# Shaping a nanobody against a sugar transporter subunit

A surface that mixes carboxylates, amides, histidines and hydrocarbon poses a chemical problem. Covering it removes water, which is favorable over nonpolar groups but costly for polar groups left without a partner. A 117-residue nanobody faced this problem on subunit IIB of the mannose/fructose/N-acetylgalactosamine phosphotransferase transporter from Fannyhessea vaginae.

Target sequence: MSINVFRIDDRLIHGQVVTAWMNYADAQQVIVVDDKVAADAFQQTLLKMTTPKNILLKILSVNEAQVELQDEIKLRTIVIVRGPEQANAILFNNKVVNEINIGNMNMRPGKKRILDNLWLNDDEYKAMLDLIKKHIHLEYRTLPNDVPHDVDELLKGYAVN

Starting nanobody: QVQLVESGGGLVQAGGSLRLSCAASGIIFRYRAMAWYRQDPGKQRALVARIGVSGSTYYDDSVKGRFTISRDNAKNTVHLQMNSLKPEDTAVYYCNAPGLGRGGQYWGQGTQVTVSS

Computed backbone of the complex, before any changes:
């Protein structure tokens, strides 16, 4: 068994939402891939405090994830990354992930709104197109029981500056 | 129990057409993307076409313009219309429901398509 959910969420681990996905995936492990958190012991401690005690938490830099995700993952695992650029970097030689859940991409200056919790700038848009070229289906939903949206359909409305 | 059952394969002359069907049970079909893959002898399965929950489609460049994927949510079926078939389209074709983990990726048993010159 291997990666049971690959999720983009710019909040990384967010309370009730990630717990719902852990239950959906019957997860034993959560792997968070983020260069800033991997270098920051305080942020790592905060993530550990918000992760259920029965779940193994692993925090990796992008470079570490590029190595570790090439190997077979034995535990039922959720992988969480902050954005589509990190997903592309991790999945550079992808043969196993055929679907990514887009959960949350917050508003920031310079981003365009696609949905309430899905905001993109041009670089993120291009990164999503690259994921689609890797034959990965991108779905948007916050919770496992929400009706999913096809992200490639949502992207048709995006205008590059 | 999830089942994906393909039908419609067979032998056809180059330039001909076939229509593959896949009946799905045991999933909430309207919430799942569906796909067709094919496997040449000695090779890994390769994506042919994918259709999302909204009907958005994606095609491999080798089949674009010749193949059409469609879905019928009332009947829980996905179809692949294959026109202008070439000998290089000869493969086992698999129905797939993309996904990871417990909601899981699912595969049909495969159906043989053989295109004679």
């Amino acid at each position: 068994m291997s990666i049971n959910v690959f999720r983009i969420d710019d909040r990384l681990i967010h309370g009730q939402v990630v717990t719902a996905w852990m239950n959906y995936a019957d997860a034993q492990q959560v792997i968070v891939v983020d260069d800033k958190v991997a270098a920051d012991a305080f942020q790592q401690t905060l993530l550990k405090m918000t992760t259920p005690k029965n779940i193994l938490l692993k925090i990796l830099s992008v470079n570490e994830a590029q190595v570790e995700l090439q190997d077979e993952i034995k535990l039922r695992t959720i992988v969480i990354v902050r954005g589509p650029e990190q997903a592309n970097a991790i999945l550079f030689n992808n043969k196993v992930v055929n679907e990514i859940n887009i959960g949350n991409m917050n508003m920031r200056p310079g981003k365009k709104r696609i949905l309430d919790n899905l905001w993109l700038n041009d670089d993120e848009y291009k990164a999503m197109l690259d994921l689609i070229k890797k034959h990965i289906h991108l779905e948007y939903r916050t919770l496992p029981n929400d009706v999913p949206h096809d992200v490639d359909e949502l992207l048709k409305g995006y205008a590059v500056n | 129990q999830v089942q994906l059952v393909e039908s419609g394969g067979g032998l056809v002359q180059a330039g001909g057409s076939l229509r593959l069907s896949c009946a799905a049970s045991g999933i909430i079909f309207r919430y799942r993307a569906m796909a067709w893959y094919r496997q040449d002898p000695g090779k890994q399965r390769a994506l042919v076409a994918r259709i999302g929950v909204s009907g958005s489609t994606y095609y491999d460049d080798s089949v674009k313009g010749r193949f059409t994927i469609s879905r019928d949510n009332a009947k829980n079926t996905v179809h692949l219309q294959m026109n202008s078939l070439k000998p290089e389209d000869t493969a086992v074709y698999y129905c797939n429901a993309p996904g990871l983990g417990r909601g899981g990726q699912y595969w049909g048993q495969g159906t043989q398509v053989t295109v004679s010159s």

All complexes were computer models, and every binding outcome was predicted from them, not measured. Residues are numbered sequentially along each chain, not by an antibody scheme.

At the start, the nanobody's CDR1 loop lay against target Val147, Pro148 and His137. CDR2 reached the acidic target residues Asp150, Asp152 and Glu153, while CDR3 met target Asn98 and the N-terminal segment. Each step was compared with the working design, the best so far.

## The acidic patch and the outer loops

The first step swapped serine 56 to valine and glycine 103 to tryptophan, and the modelled interface improved. Ser56 had hydrogen-bonded to target Asp152 and touched Glu153; valine rested against both and against Asp150. Trp103 reached target Asp26, where glycine had made no lasting contact. Binder Arg50 gained a salt bridge to target Asp152, and binder Tyr37 and Asn96 gained hydrogen bonds to target Asn98, although binder Gly101 lost its backbone bond to target Asn4. Neither swap could be credited alone, and both entered the working design.

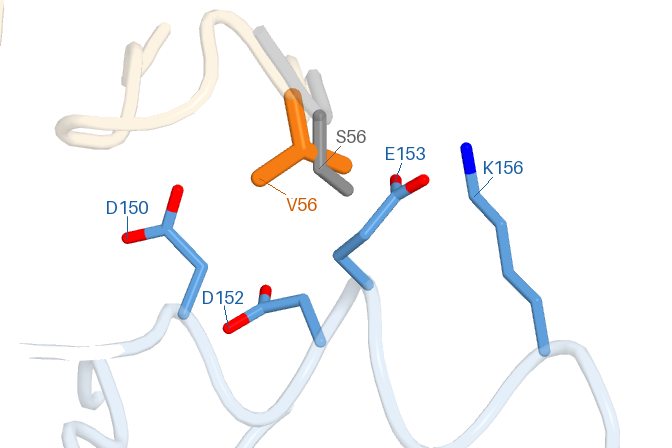
Serine 56 to valine beside target Asp150, Asp152, Glu153 and Lys156, with the old side chain gray, the new one orange and target residues blue. Dashes in these pictures mark polar contacts in a single prediction; only those that persist from model to model count as bonds in the text.

Swapping serine 54 to arginine was predicted to be strongly deleterious. Ser54 had hydrogen-bonded to target Asp150 through both backbone and side chain, whereas the variant could not be placed reliably. A positive charge looked suited to this acidic patch, but a long side chain probably could not reproduce serine's close fit.

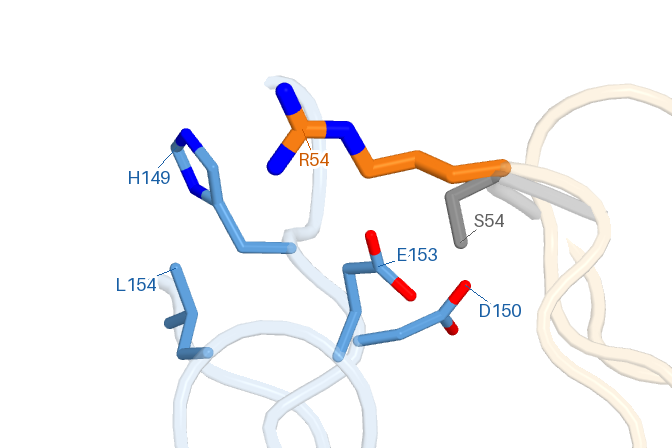
Serine 54 to arginine, overlaid on the earlier pose, near target His149, Asp150 and Glu153.

## Around target Asn98 and His137

With asparagine 96 changed to glycine, the nanobody was predicted to bind far more weakly. Removing the amide removed its hydrogen bond to target Asn98. Binder Tyr37 lost its bond to the same residue, and binder Leu100 lost contact with target Glu99 and Asn101, suggesting that Asn96 helped position its neighbors.

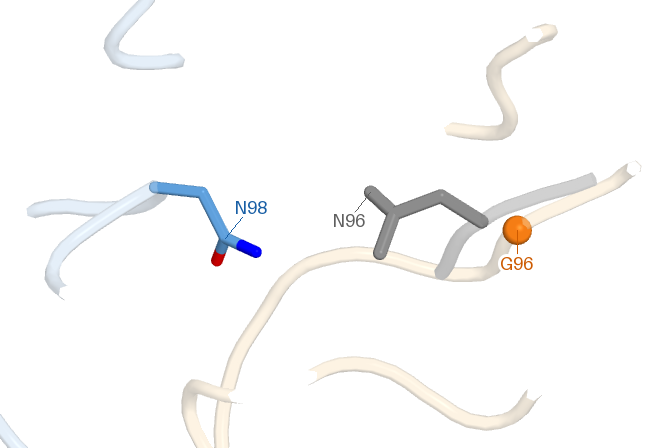
Asparagine 96 to glycine opposite target Asn98.

Swapping arginine 50 to methionine gave a much poorer predicted binder. Arg50 had lain against target His137 while pairing with Asp152. Methionine kept a long, flexible chain without the charge, and no dependable binding geometry emerged. Loss of the salt bridge was the likely cause.

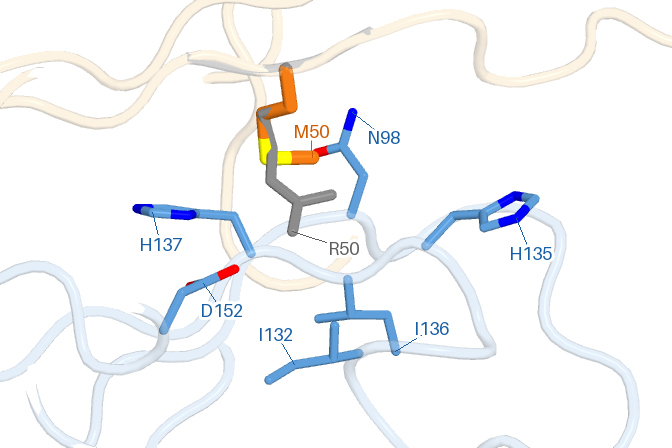
Arginine 50 to methionine, overlaid on the earlier pose, among target His135, His137 and Asp152.

The next step combined tyrosine 58 to tryptophan with arginine 102 to phenylalanine, and was predicted to diminish binding sharply. Tyr58 had rested on target Ile132 and His135, while Arg102 only grazed target Asn4. The variant's placement was uncertain. Either new ring might have been hard to accommodate, but their effects could not be separated.

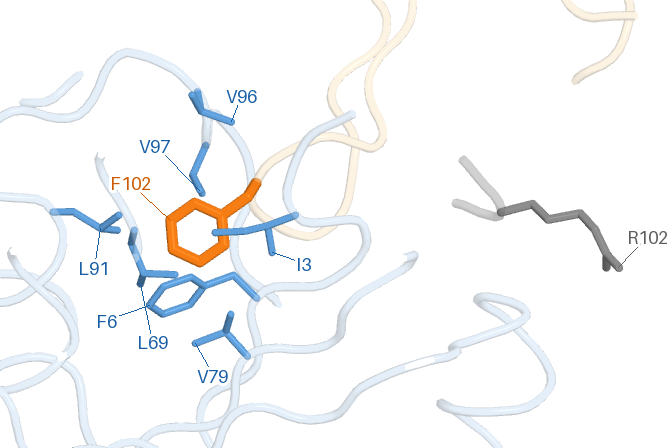
Arginine 102 to phenylalanine, overlaid on the earlier pose, near target Ile3, Phe6, Val96 and Val97.

When glutamine 105 was swapped to leucine, the modelled interface deteriorated severely. The glutamine had hydrogen-bonded to target Asn98 and to the backbone of target Val96. Leucine's side chain could form neither bond, which plausibly explained why the model found no convincing arrangement.

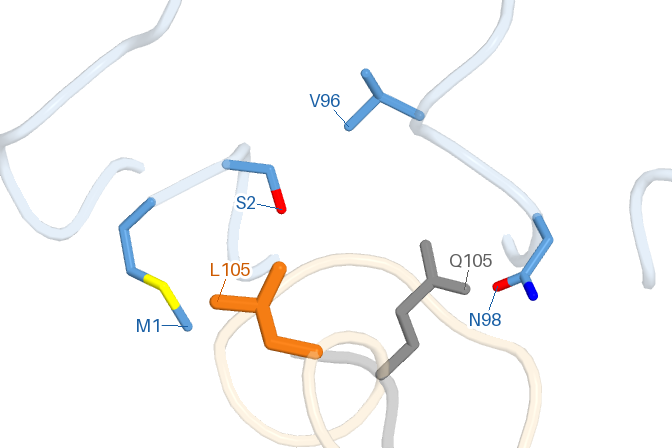
Glutamine 105 to leucine near target Ser2, Val96 and Asn98.

## CDR2 and the neighboring contacts

Swapping valine 53 to phenylalanine was predicted to boost binding. Valine had touched target Pro148 and made a backbone hydrogen bond to Asp150. Phenylalanine kept both interactions and spread across target His137, His149 and Asp150, so its flat ring apparently covered surface that valine had left open. Elsewhere, binder Trp103 gained a backbone bond to target Asn4, and binder Val56 shifted from target Asp150 toward Lys156. Phe53 joined the working design.

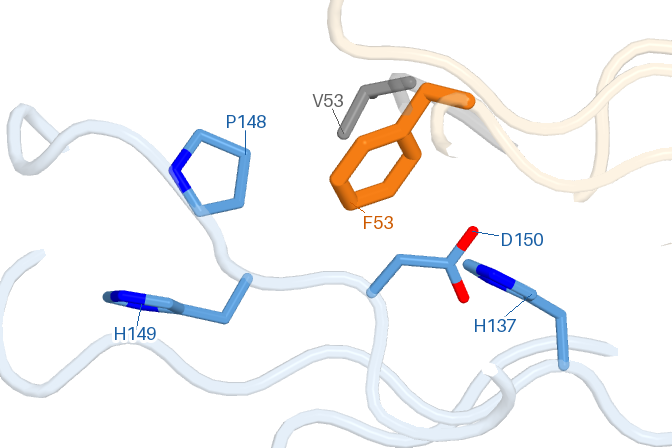
Valine 53 to phenylalanine against target His137, Pro148, His149 and Asp150.

Tyrosine 58 to arginine made a far poorer predicted binder. Arginine still touched target Ile132 and added a salt bridge to Asp152, but gave up His135. Binder Tyr37 also lost its bond to target Asn98, and binder Gly99 its backbone bond to target Glu99. The new ion pair, with an aspartate already served by binder Arg50, apparently could not replace the fit of the tyrosine ring.

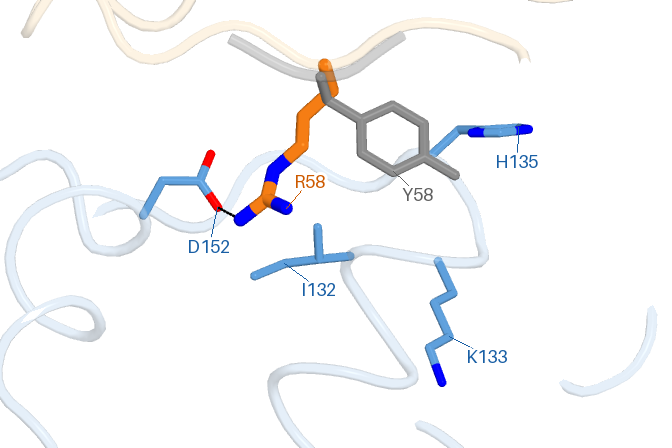
Tyrosine 58 to arginine among target Ile132, Lys133, His135 and Asp152.

Changing asparagine 96 to aspartate was predicted to be highly deleterious. The original amide had bonded to target Asn98, and the variant had no trustworthy docking position. Aspartate has nearly the same shape, but is charged and cannot donate a side-chain hydrogen bond. Together with the glycine result, this suggested a need for the neutral amide itself.

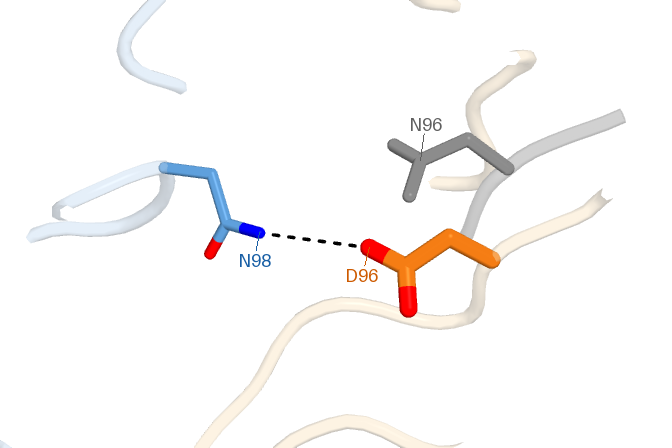
Asparagine 96 to aspartate beside target Asn98.

## CDR3 and the target's strands

With leucine 100 swapped to histidine, the nanobody was predicted to bind more tightly. Leucine had by then contacted target Val5, Trp21, Glu99, Ile100, Asn101 and Glu139, with a backbone bond to Phe6. Histidine gave up Trp21 and Glu139, kept the other nonbonded contacts, and bonded to the Phe6 backbone through its side chain. A polar ring seemed to suit this partly polar pocket. Binder Gly99 gained a backbone bond to target Asn98 and binder Phe53 reached target Glu139, while binder Arg102 and Trp103 lost backbone bonds to the target's N-terminal segment. His100 was carried forward.

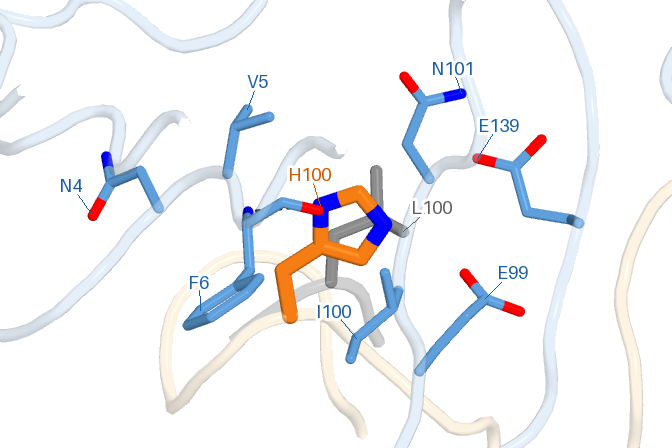
Leucine 100 to histidine among target Val5, Phe6, Glu99, Ile100 and Asn101.

Swapping proline 98 to glutamine was predicted to weaken binding greatly. Both residues touched target Asn98, and binder His100 even gained a hydrogen bond to target Glu99. However, binder Asn96 and Gly99 each lost a bond to target Asn98. Proline's rigid ring had probably held the loop in a shape that supported those bonds.

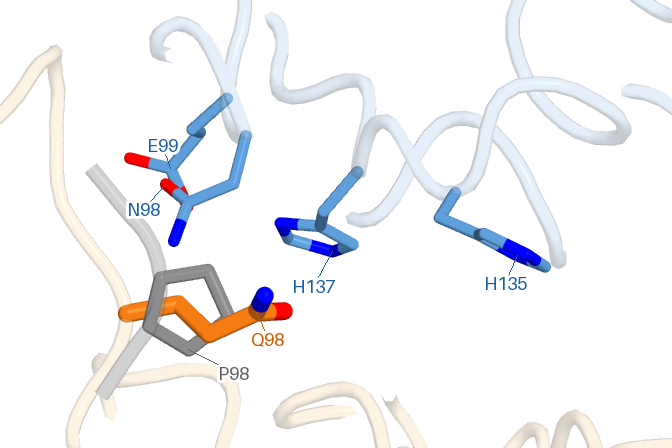
Proline 98 to glutamine near target Asn98, Glu99 and His137.

## The center and rim of the site

On swapping alanine 33 to glutamine, the modelled interface deteriorated drastically. Alanine's methyl group had sat against target His137, and the variant could not be positioned with any certainty. There was probably too little room for a long polar side chain.

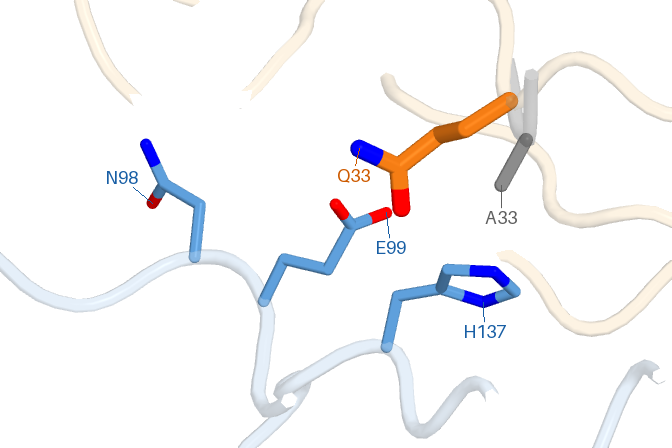
Alanine 33 to glutamine near target Asn98, Glu99 and His137.

Glycine 55 to lysine was predicted to be neutral. Both residues made only glancing contact with target Asp150, so the added charge presumably stayed in solvent despite the nearby acids. The working design kept glycine.

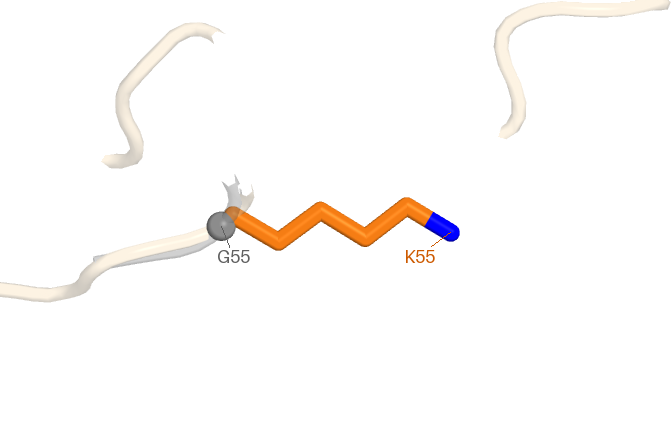
Glycine 55 to lysine, with no target residue near enough to be drawn.

Pairing alanine 33 to serine with asparagine 96 to leucine produced a much poorer predicted binder, with no well-defined complex. The methyl against target His137 became polar, and the amide bonded to target Asn98 became hydrocarbon. The earlier swaps at position 96 made leucine a plausible culprit, but serine was never tested alone.

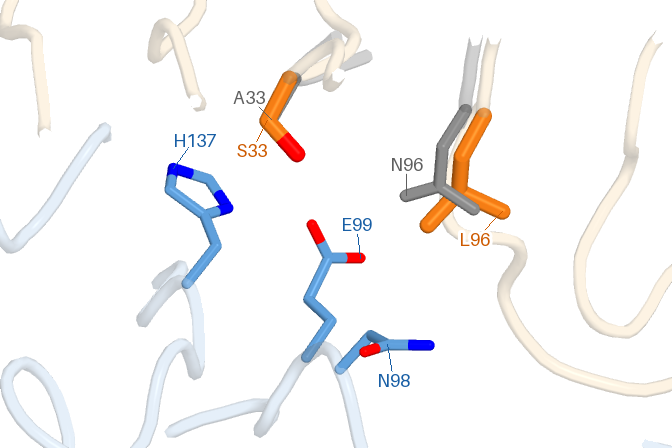
Alanine 33 to serine and asparagine 96 to leucine, with target Asn98, Glu99 and His137.

Swapping histidine 100 to isoleucine was predicted to diminish binding substantially. Isoleucine still touched target Val5, Glu99 and Asn101, reached Glu139 and made a backbone bond to Tyr24, but lost target Ile100 and the bond to Phe6. Binder Tyr37 and Gly99 also lost their bonds to target Asn98. Since leucine had been tolerated here, nonpolar character alone was an unlikely explanation; branching next to the backbone may have displaced the loop.

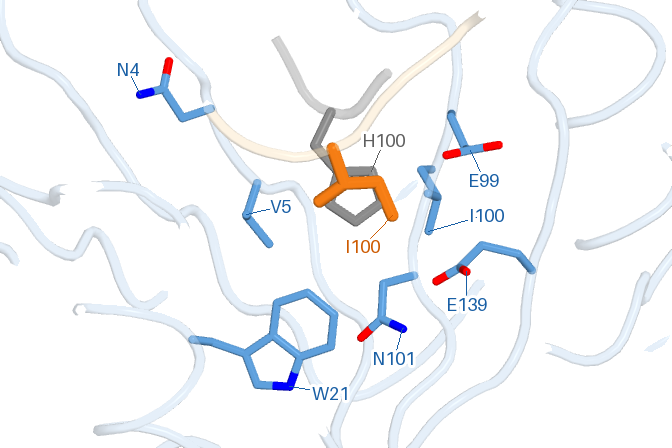
Histidine 100 to isoleucine, with the earlier binder overlaid on the new pose, near target Val5, Glu99, Ile100 and Asn101.

With serine 54 changed to isoleucine and valine 56 to threonine, the nanobody was predicted to bind much more weakly. Ile54 touched only target Glu153, losing serine's bonds to Asp150. Thr56 hydrogen-bonded to target Glu153 and reached Lys156, but left Asp150 and Asp152. Losing the grip on Asp150 fitted the earlier arginine result at position 54, although threonine may have contributed.

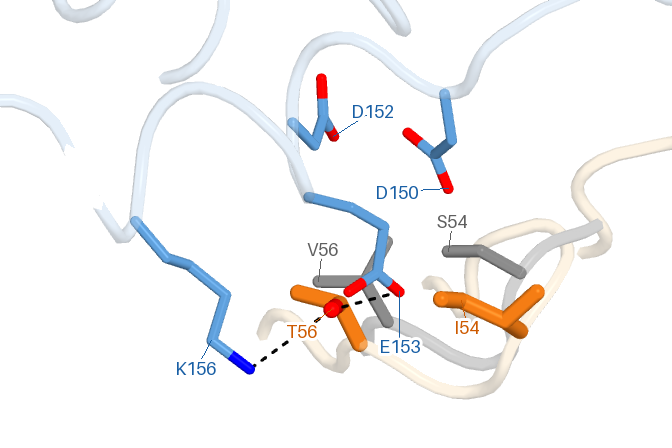
Serine 54 to isoleucine and valine 56 to threonine beside target Asp150, Asp152, Glu153 and Lys156.

## The interface as a whole

The best design carried valine 53 to phenylalanine, serine 56 to valine, leucine 100 to histidine and glycine 103 to tryptophan. It was a far better predicted binder than the start, and its interface was modelled with confidence.

Final nanobody: QVQLVESGGGLVQAGGSLRLSCAASGIIFRYRAMAWYRQDPGKQRALVARIGFSGVTYYDDSVKGRFTISRDNAKNTVHLQMNSLKPEDTAVYYCNAPGHGRWGQYWGQGTQVTVSS

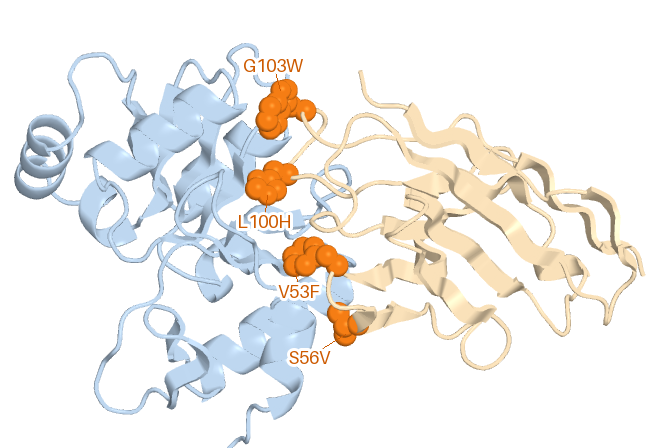
The whole final complex, with the target pale blue, the binder pale orange and the side chains that differ from the start as orange spheres.

The predictions favored neutral hydrogen-bonding partners around target Asn98, supplied by binder Tyr37, Asn96, Gln105 and the Gly99 backbone, with Pro98 probably shaping the loop. At the acidic patch they favored a small hydroxyl at binder position 54 for target Asp150 and arginine at 50 for target Asp152.

Rings were favored at binder position 53, over target His137 and Pro148; at 58, where tyrosine covered target Ile132 and His135; and at 100, where histidine reached the backbone of target Phe6. Alanine suited position 33. Val56 and Trp103, the latter finally lying against target Asn4, Tyr24 and Ala25, were supported only as a pair.

The models argued against removing the amides at 96 and 105 or the charge at 50, and against bulk at 33 or 54, glutamine at 98 and isoleucine at 100. Adding positive charge merely because acids lay nearby brought no predicted gain at 54, 55 or 58. The favored swaps added surface contact or a well-placed hydrogen bond while preserving the polar network around target Asn98.